# A nanobody against bacterial thioredoxin

A leucine on one helix of bacterial thioredoxin, the target, lay against two phenylalanines of the starting nanobody. Around it were an aspartate, a lysine and a strand offering backbone hydrogen bonds. All structures and outcomes here were computed predictions, not laboratory measurements.

Target: MSDKVLHINDEQFDHEVLNSDKPVLVDFWANWCGPCKMIGPFIEELAEELPDVKFVKVDIDQNSTVATKLGVMSIPNLVLFKNGEIINRQIGALPKNELKAFIENSLN

Starting nanobody: DVQLVESGGGLVQPGGSLRLSCAASGFTFSTYYMGWFRQAPGKEREFIGAINWVGGSTFYAVSVKGRFTISRDNSKNTLYLQMNSLRPEDTAVYYCAASDAFQFRRAEYYDYWGQGTLVTVSS

This is the structural model for those sequences.
Amino acid sequence: MSDKVLHINDEQFDHEVLNSDKPVLVDFWANWCGPCKMIGPFIEELAEELPDVKFVKVDIDQNSTVATKLGVMSIPNLVLFKNGEIINRQIGALPKNELKAFIENSLN
Amino acid sequence: DVQLVESGGGLVQPGGSLRLSCAASGFTFSTYYMGWFRQAPGKEREFIGAINWVGGSTFYAVSVKGRFTISRDNSKNTLYLQMNSLRPEDTAVYYCAASDAFQFRRAEYYDYWGQGTLVTVSS
């Protein structure tokens, strides 16, 4: 079990994502979303490989407020934050190596 | 008819304080990031800081962190900038601005702008 991936609710988003000192990858997902569950292990692996990036999951069935405000229309929806700003977004699942490249290229 | 109207600028001595206000109308204030920028003569517009739509997160340029405080009152549609320990280098026209995106450090991401209020810090 990875201690590196944080599951948060809407009330924690401000503190855990917007106020983070690290870039944050936010994975908006739901239990009914097969592609979301397919990339879950990739997220856990990348959290170990990229310690300078904070990895966060938000279950949209239970926490819809932030997802709605961000215009999340489909899942998986992967949103990368840095210093409180969105710097990139990936809609849909990717293979692990492409997801890693997405994160690394967005941070350059 | 969106309007942002800054007020509270003026002349102050170094080390002094001022509080700026920005009154907003014509849009749903509580769904916007609000930001402060400033522009000194002959210089480019500089990001000062921003506050998210609920007031839970504030962000500051390094040059003002610890001296300036941004707050907002969504019930009054008003944004504030408390400026303490003012220096001559803080002399500028100060602008408030509004963005509905999670991108707020660059002026190009702001949809609405005030006309500015002049702050002069001088002996």

Numbering runs sequentially along each chain, without an antibody scheme. Every mutation was made in the binder, starting from the incumbent, the best design so far.

## CDR3 and the hydrophobic patch

The first design combined Tyr33→Leu, Trp53→Ser and Phe102→Tyr. Tyr33 in CDR1 had grazed target Leu18 and Gly84, and Trp53 in CDR2 had rested on target Lys69. Phe102 in CDR3 had nestled among target Leu18, Lys69, Leu70, Phe81 and Ile86, pairing backbones with Ile86. With these mutations in place, the binder was predicted to bind worse. No reliable pose emerged, though a hydroxyl plausibly suited that greasy patch poorly.

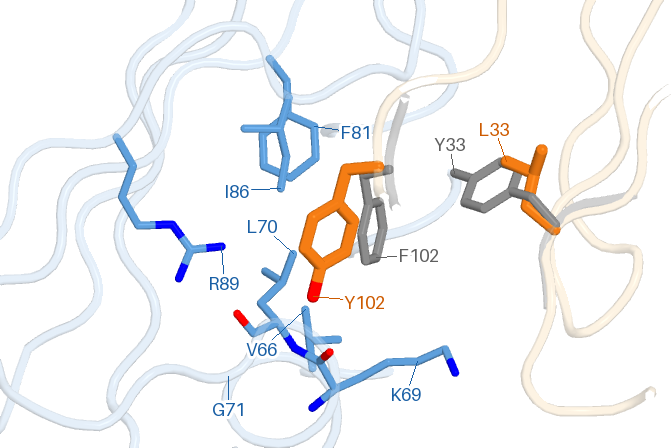
Phe102→Tyr and Tyr33→Leu overlaid on the earlier pose, with old side chains gray, new ones orange, and target residues including Leu70, Phe81 and Ile86 blue. Throughout, dashed lines are the polar contacts of just the one model drawn; some don't hold up in repeat predictions, and the text doesn't count them.

Phe102→Leu altered the same contact, while Gln103→Asn shortened a side chain hydrogen-bonded to the backbone of target Ile86. This binder was expected to grip less well. Its placement was uncertain, but both smaller residues may have fallen short of their partners.

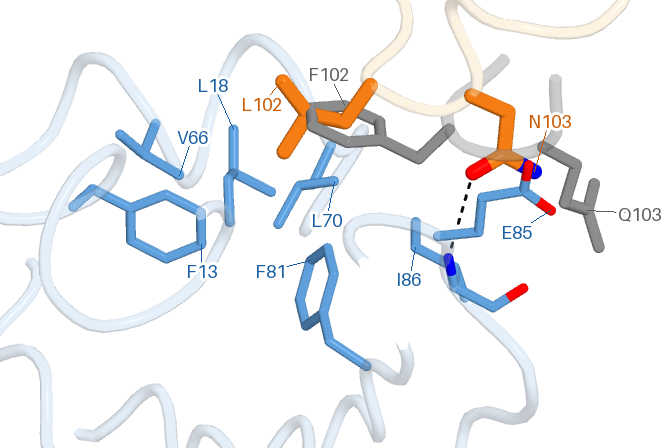
Phe102→Leu and Gln103→Asn near target Leu18, Leu70, Phe81 and Ile86.

## CDR2 and the target helices

Asn52→Ser, Trp53→Leu and Ser57→Gly all fell in CDR2. Asn52 had hydrogen-bonded to target Asp14, Ser57 to target Asp14 and Asn19, and Trp53 had covered target Lys69. The modelled interaction was weaker than the incumbent's. With no dependable pose, loss of the ring or the position 57 hydroxyl was only a possible cause.

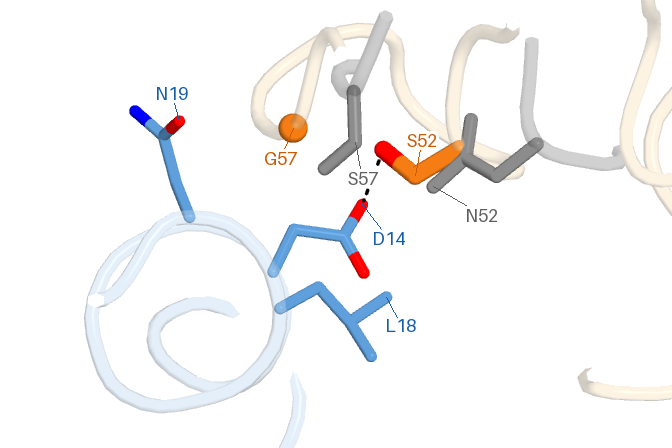
Ser57→Gly and Asn52→Ser near target Asp14, Leu18 and Asn19.

Asn52→Asp and Ser57→Arg put charges at those two hydrogen-bonding positions. In the computed complex, the variant bound less favorably. Its geometry was unresolved, but a carboxylate facing target Asp14 would probably be repelled.

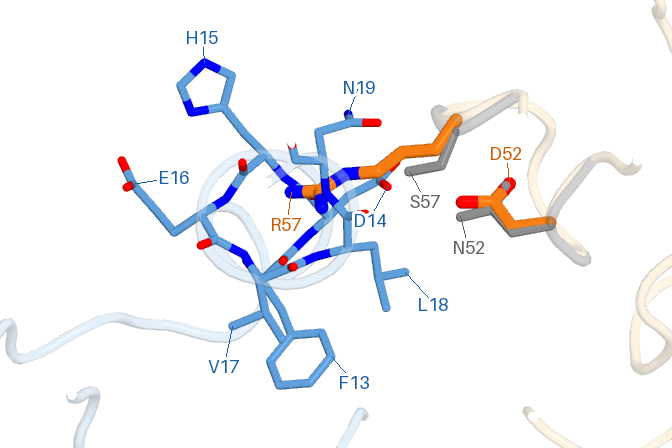
Ser57→Arg and Asn52→Asp overlaid on the earlier pose, near target Asp14, Leu18 and Asn19.

Ser57→Tyr changed that serine again, alongside Phe59→Tyr and Arg105→Ala. Phe59 had lain against target Leu18, Asn83 and Gly84, while Arg105 in CDR3 had bonded to the target's Asn83 backbone and formed a salt bridge with its Glu85. Predicted binding diminished. No pose was trustworthy, although alanine could not have kept the salt bridge.

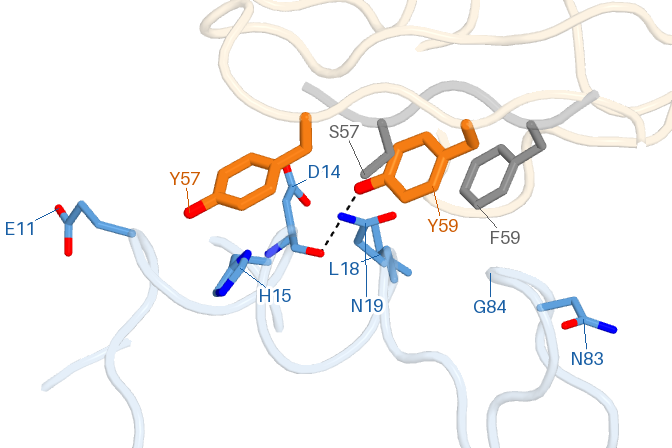
Phe59→Tyr and Ser57→Tyr near target Asp14, Leu18, Asn83 and Gly84.

Trp53→Val and Gln103→Met replaced the ring on target Lys69 and the amide bonded to target Ile86. Computed binding went down. The binder could not be placed with confidence; valine perhaps offered the lysine's long carbon chain too little surface.

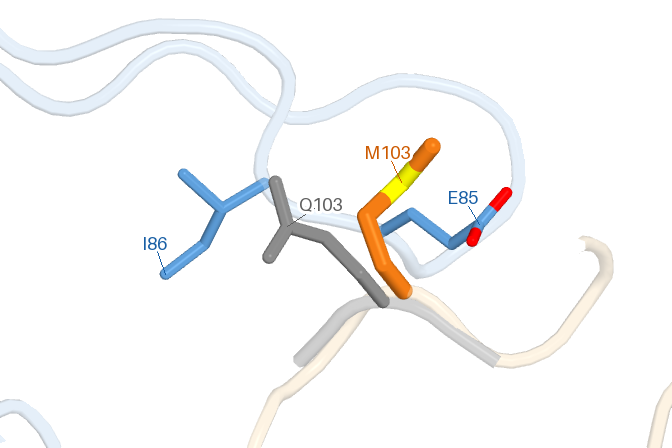
Gln103→Met overlaid on the earlier pose, near target Glu85 and Ile86.

Trp53→Asp and Gln103→Trp revisited those contacts, joined by Gly56→Arg where glycine had brushed target Asp14 and Asn19. The prediction was that this binder plausibly bound worse. Again no clear pose formed, leaving the loss of Trp53 one suspect among several.

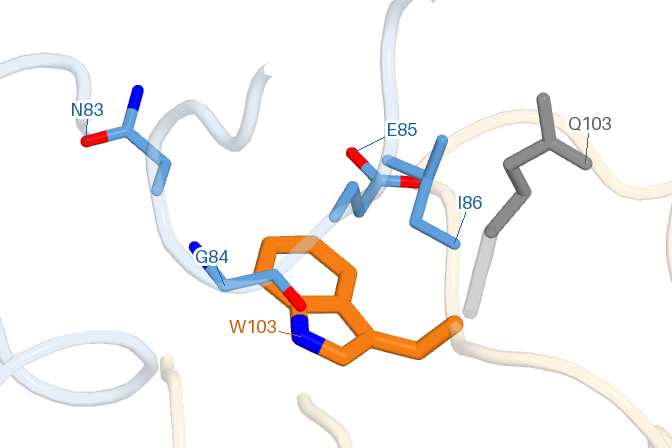
Gln103→Trp overlaid on the earlier pose, near target Asn83, Glu85 and Ile86.

## Where CDR1 meets CDR2

Tyr33→Phe removed a hydroxyl near target Leu18 and Gly84, and Val54→Ser added one where valine had skimmed target Asp14. This binder was predicted to grip better and became the incumbent. Ser54 hydrogen-bonded to target Asp14, Phe33 still grazed target Leu18, and binder Asn52 settled against that leucine, although binder Thr31 lost its backbone bond to target Lys69. Giving the carboxylate another donor probably helped, but neither mutation was tested alone.

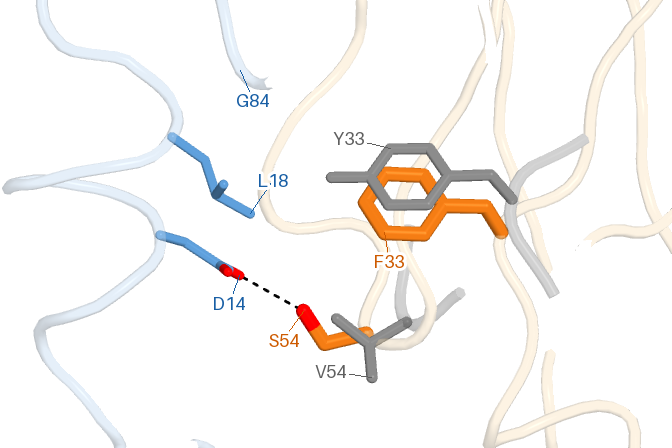
Tyr33→Phe and Val54→Ser near target Asp14, Leu18 and Gly84.

Next came Thr31→Asp, Ser57→His and Gln103→Asn. In the incumbent, Thr31 had lightly touched target Lys69, and Gln103 target Glu85 and Ile86. Ser57 had leaned on target Leu18 and bonded to target Asn19. The modelled interaction was far weaker than the incumbent's. No credible pose remained, but histidine may have been too bulky for the serine's place.

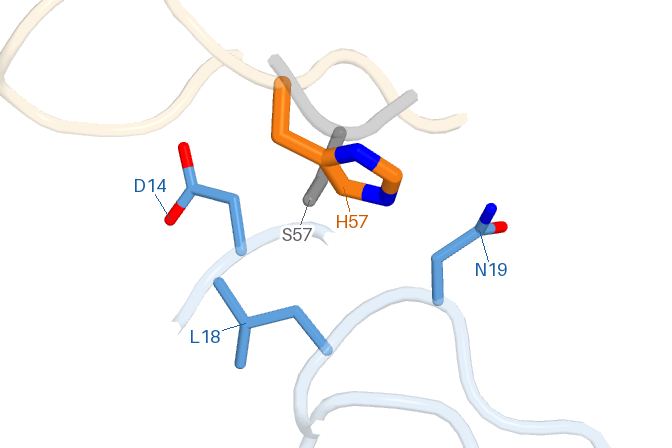
Ser57→His near target Asp14, Leu18 and Asn19.

Ser30→Trp enlarged a residue at the fringe of target Lys69, and Gly56→Arg one whose backbone had bonded to target Asn19. In the computed complex, the variant bound about as favorably as the incumbent, which was retained. Arg56 formed a salt bridge with target Asp14, binder Ser57 regained a bond to it, and Trp30 stayed peripheral. The contacts did not explain the lack of gain.

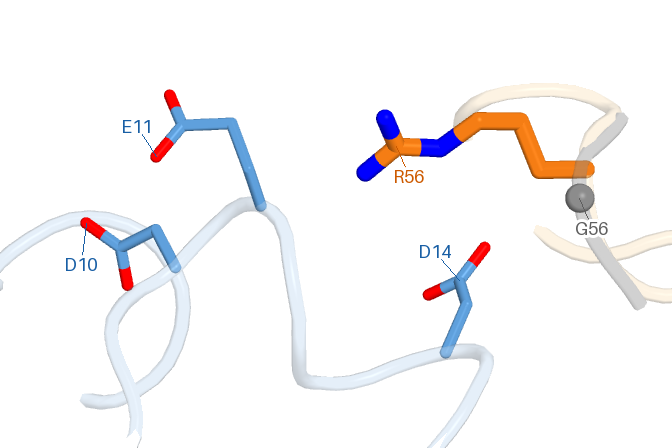
Gly56→Arg near target Asp10, Glu11 and Asp14.

Thr31→Ile, Asn52→Ser and Tyr109→Asp spanned all three loops. Thr31 and Tyr109 had grazed target Lys69 and Glu85 respectively, while Asn52 had bonded to target Asp14 and rested on target Leu18. Predicted binding was enhanced, and all three were carried forward. Ser52 kept the bond to target Asp14, binder Ser57 engaged that aspartate through both backbone and side chain, and binder Gln103 regained the target's Ile86 backbone. The smaller serine may have let CDR2 fit better, outweighing the like charges of Asp109 and target Glu85. Its earlier appearance in a losing design had coincided with the loss of Trp53 and Ser57.

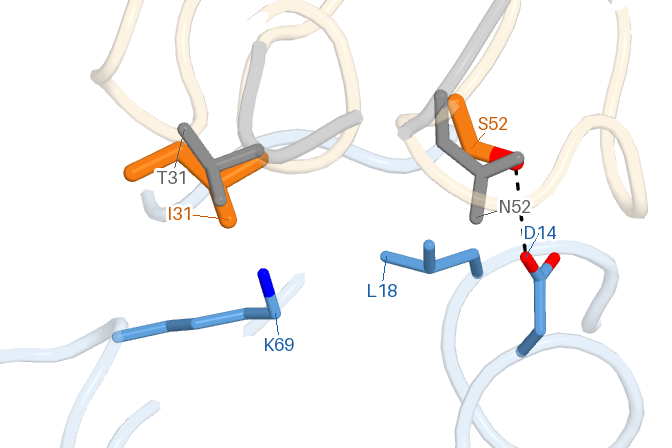
Asn52→Ser and Thr31→Ile near target Asp14, Leu18 and Lys69.

## The aromatic contacts

Trp53→Gln, Phe102→Tyr and Phe104→Ser changed three rings. Trp53 had spanned target Leu18 and Lys69, Phe102 had occupied the hydrophobic patch, and Phe104 had lain over target Gly84 and Glu85. Computed binding went down sharply. There was no reliable pose, but so much added polarity likely undermined nonpolar packing.

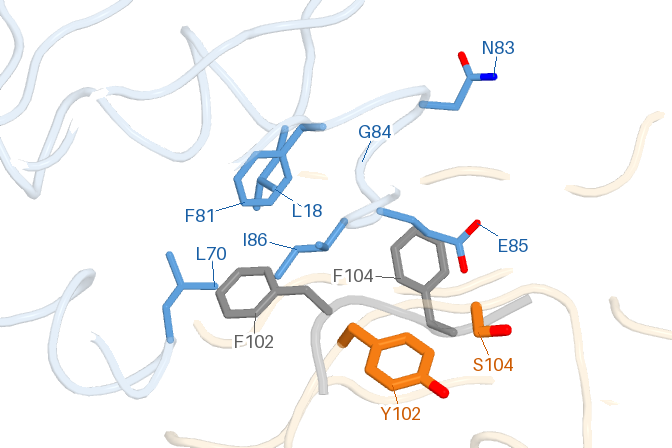
Phe102→Tyr and Phe104→Ser overlaid on the earlier pose, near target Leu18, Phe81, Glu85 and Ile86.

Trp53→Leu shrank the same tryptophan, Ser54→Asn replaced a donor to target Asp14, and Asp109→Tyr removed the charge beside target Glu85. With these in place, the binder was predicted to bind worse. Leu53 reached target Lys69 but not Leu18, Asn54 lost the hydrogen bond, and Tyr109 only brushed the glutamate. The CDR2 losses apparently outweighed any relief from repulsion.

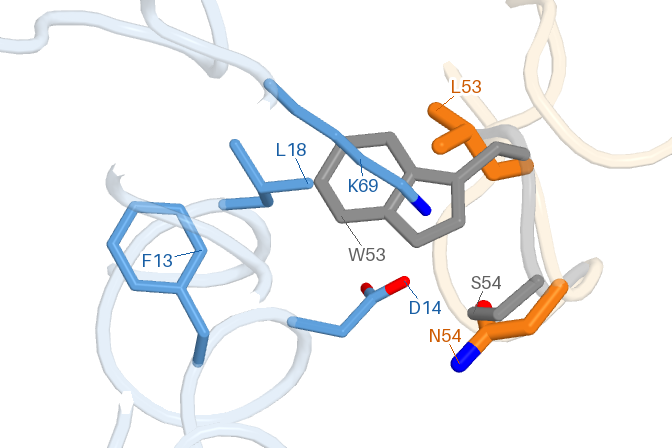
Trp53→Leu and Ser54→Asn near target Asp14, Leu18 and Lys69.

Trp53→Leu and Ser54→Leu altered those CDR2 contacts again, with Gln103→Arg at the bond to target Ile86. The expected grip was poorer. Arg103 preserved that bond, but Leu53 scarcely reached target Lys69 and Leu54 found no lasting partner, again pointing to CDR2.

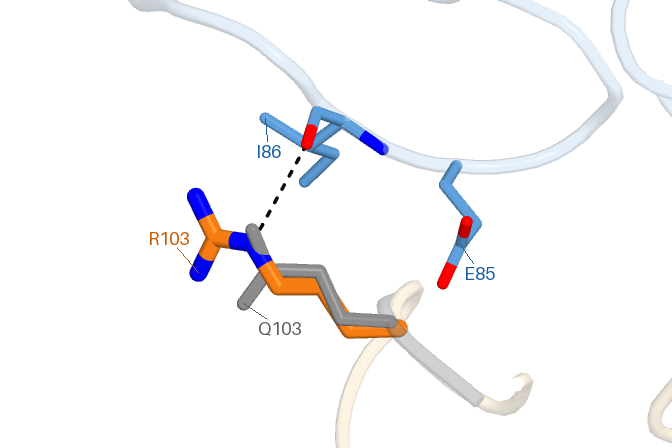
Gln103→Arg near target Glu85 and Ile86.

Phe33→Ile, Ser57→Thr and Phe104→Tyr changed residues that had met, respectively, target Leu18, Asp14, and the Gly84–Glu85 stretch. The modelled interaction was much weaker than the incumbent's. Thr57 and Tyr104 gained contacts, but Ile33 and binder Phe59 lost hold of target Leu18, and binder Arg105 left target Asn83. The new contacts may have come at the expense of more useful ones.

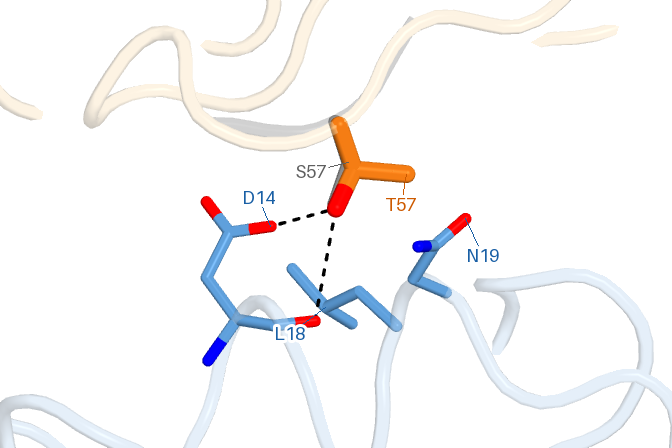
Ser57→Thr near target Asp14, Leu18 and Asn19.

## The strand and the aspartate

Ile31→Thr changed a light contact with target Lys69, and Gln103→Ile removed the amide bonded to target Ile86. The variant was computed to bind about as favorably, so the incumbent stayed. Thr31 made a backbone bond to the lysine, Ile103 grazed target Glu85 and Ile86, and binder Asp109 no longer sat close to the glutamate. The glutamine's bond seemed dispensable, or its loss was offset.

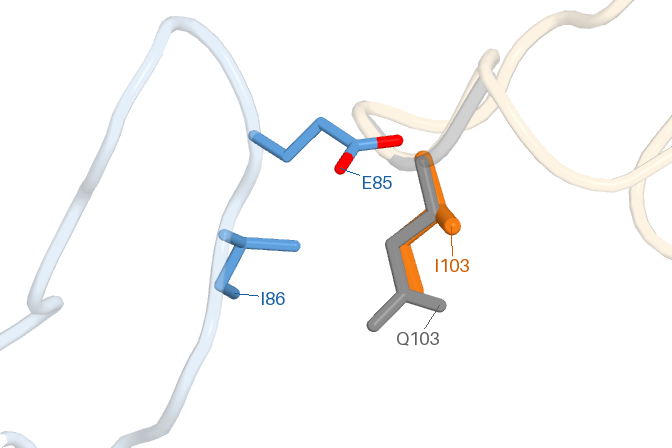
Gln103→Ile near target Glu85 and Ile86.

Ser52→Lys, Trp53→Asp and Ser57→Arg replaced two donors to target Asp14 and the ring across target Leu18 and Lys69. Predicted binding was greatly diminished. No pose could be trusted, but long cations probably could not fit where serines had, despite the acid opposite, and the ring was gone too.

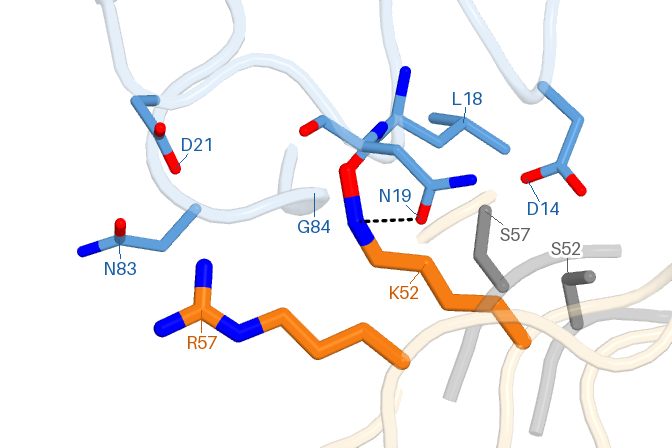
Ser57→Arg and Ser52→Lys near target Asp14, Leu18, Asn19 and Asp21.

Gly56→His came with Gln103→Ile and Asp109→Tyr. Gly56 had skimmed target Asp14 and Asn19, Gln103 had bonded to target Ile86, and Asp109 had neighbored target Glu85. Computed binding went up, making this the incumbent. His56 lay against target Asp14, Ile103 touched the strand lightly, and Tyr109 made no persistent contact. Added packing and the removal of a like charge were both plausible contributors, though neither was isolated.

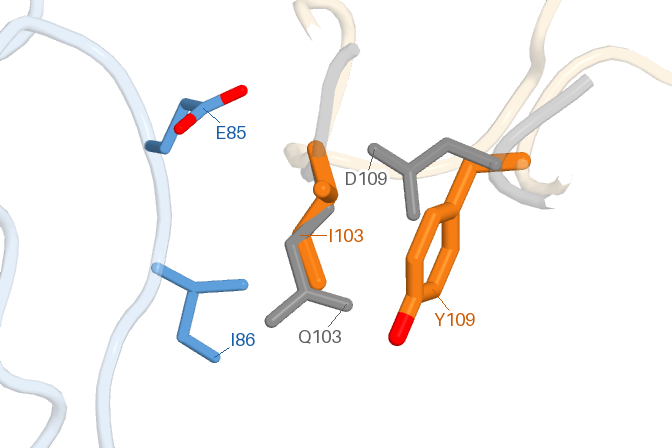
Gln103→Ile and Asp109→Tyr near target Glu85 and Ile86.

## The whole interface

That design was the best overall, with a confidently modelled interface and far better predicted binding than the start. It carried Thr31→Ile, Tyr33→Phe, Asn52→Ser, Val54→Ser, Gly56→His and Gln103→Ile.

Final nanobody: DVQLVESGGGLVQPGGSLRLSCAASGFTFSIYFMGWFRQAPGKEREFIGAISWSGHSTFYAVSVKGRFTISRDNSKNTLYLQMNSLRPEDTAVYYCAASDAFIFRRAEYYDYWGQGTLVTVSS

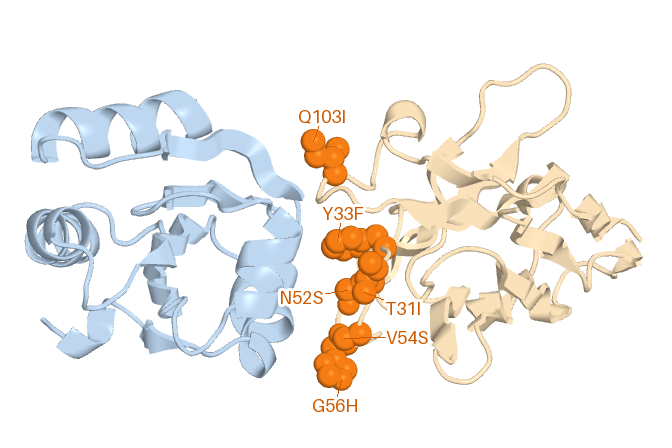
The final complex, with the target pale blue, the binder pale orange and side chains differing from the start as orange spheres.

The predictions favored small hydroxyl donors at binder positions 52, 54 and 57 around target Asp14, with histidine alongside at 56. They favored aromatic rings at 33, 53, 59 and 102 around target Leu18, with Phe102 reaching across the hydrophobic patch to target Ile86. Along the strand, binder Phe104 supplied packing and Arg105 a countercharge to target Glu85, while binder positions 31 and 103 accepted either polar or nonpolar side chains.

Because mutations came in groups, the cautions remained inferences. The predictions disfavored replacing binder Trp53 or Phe102, adding hydroxyls to the interface phenylalanines, and putting bulky or charged residues in place of the serines facing target Asp14.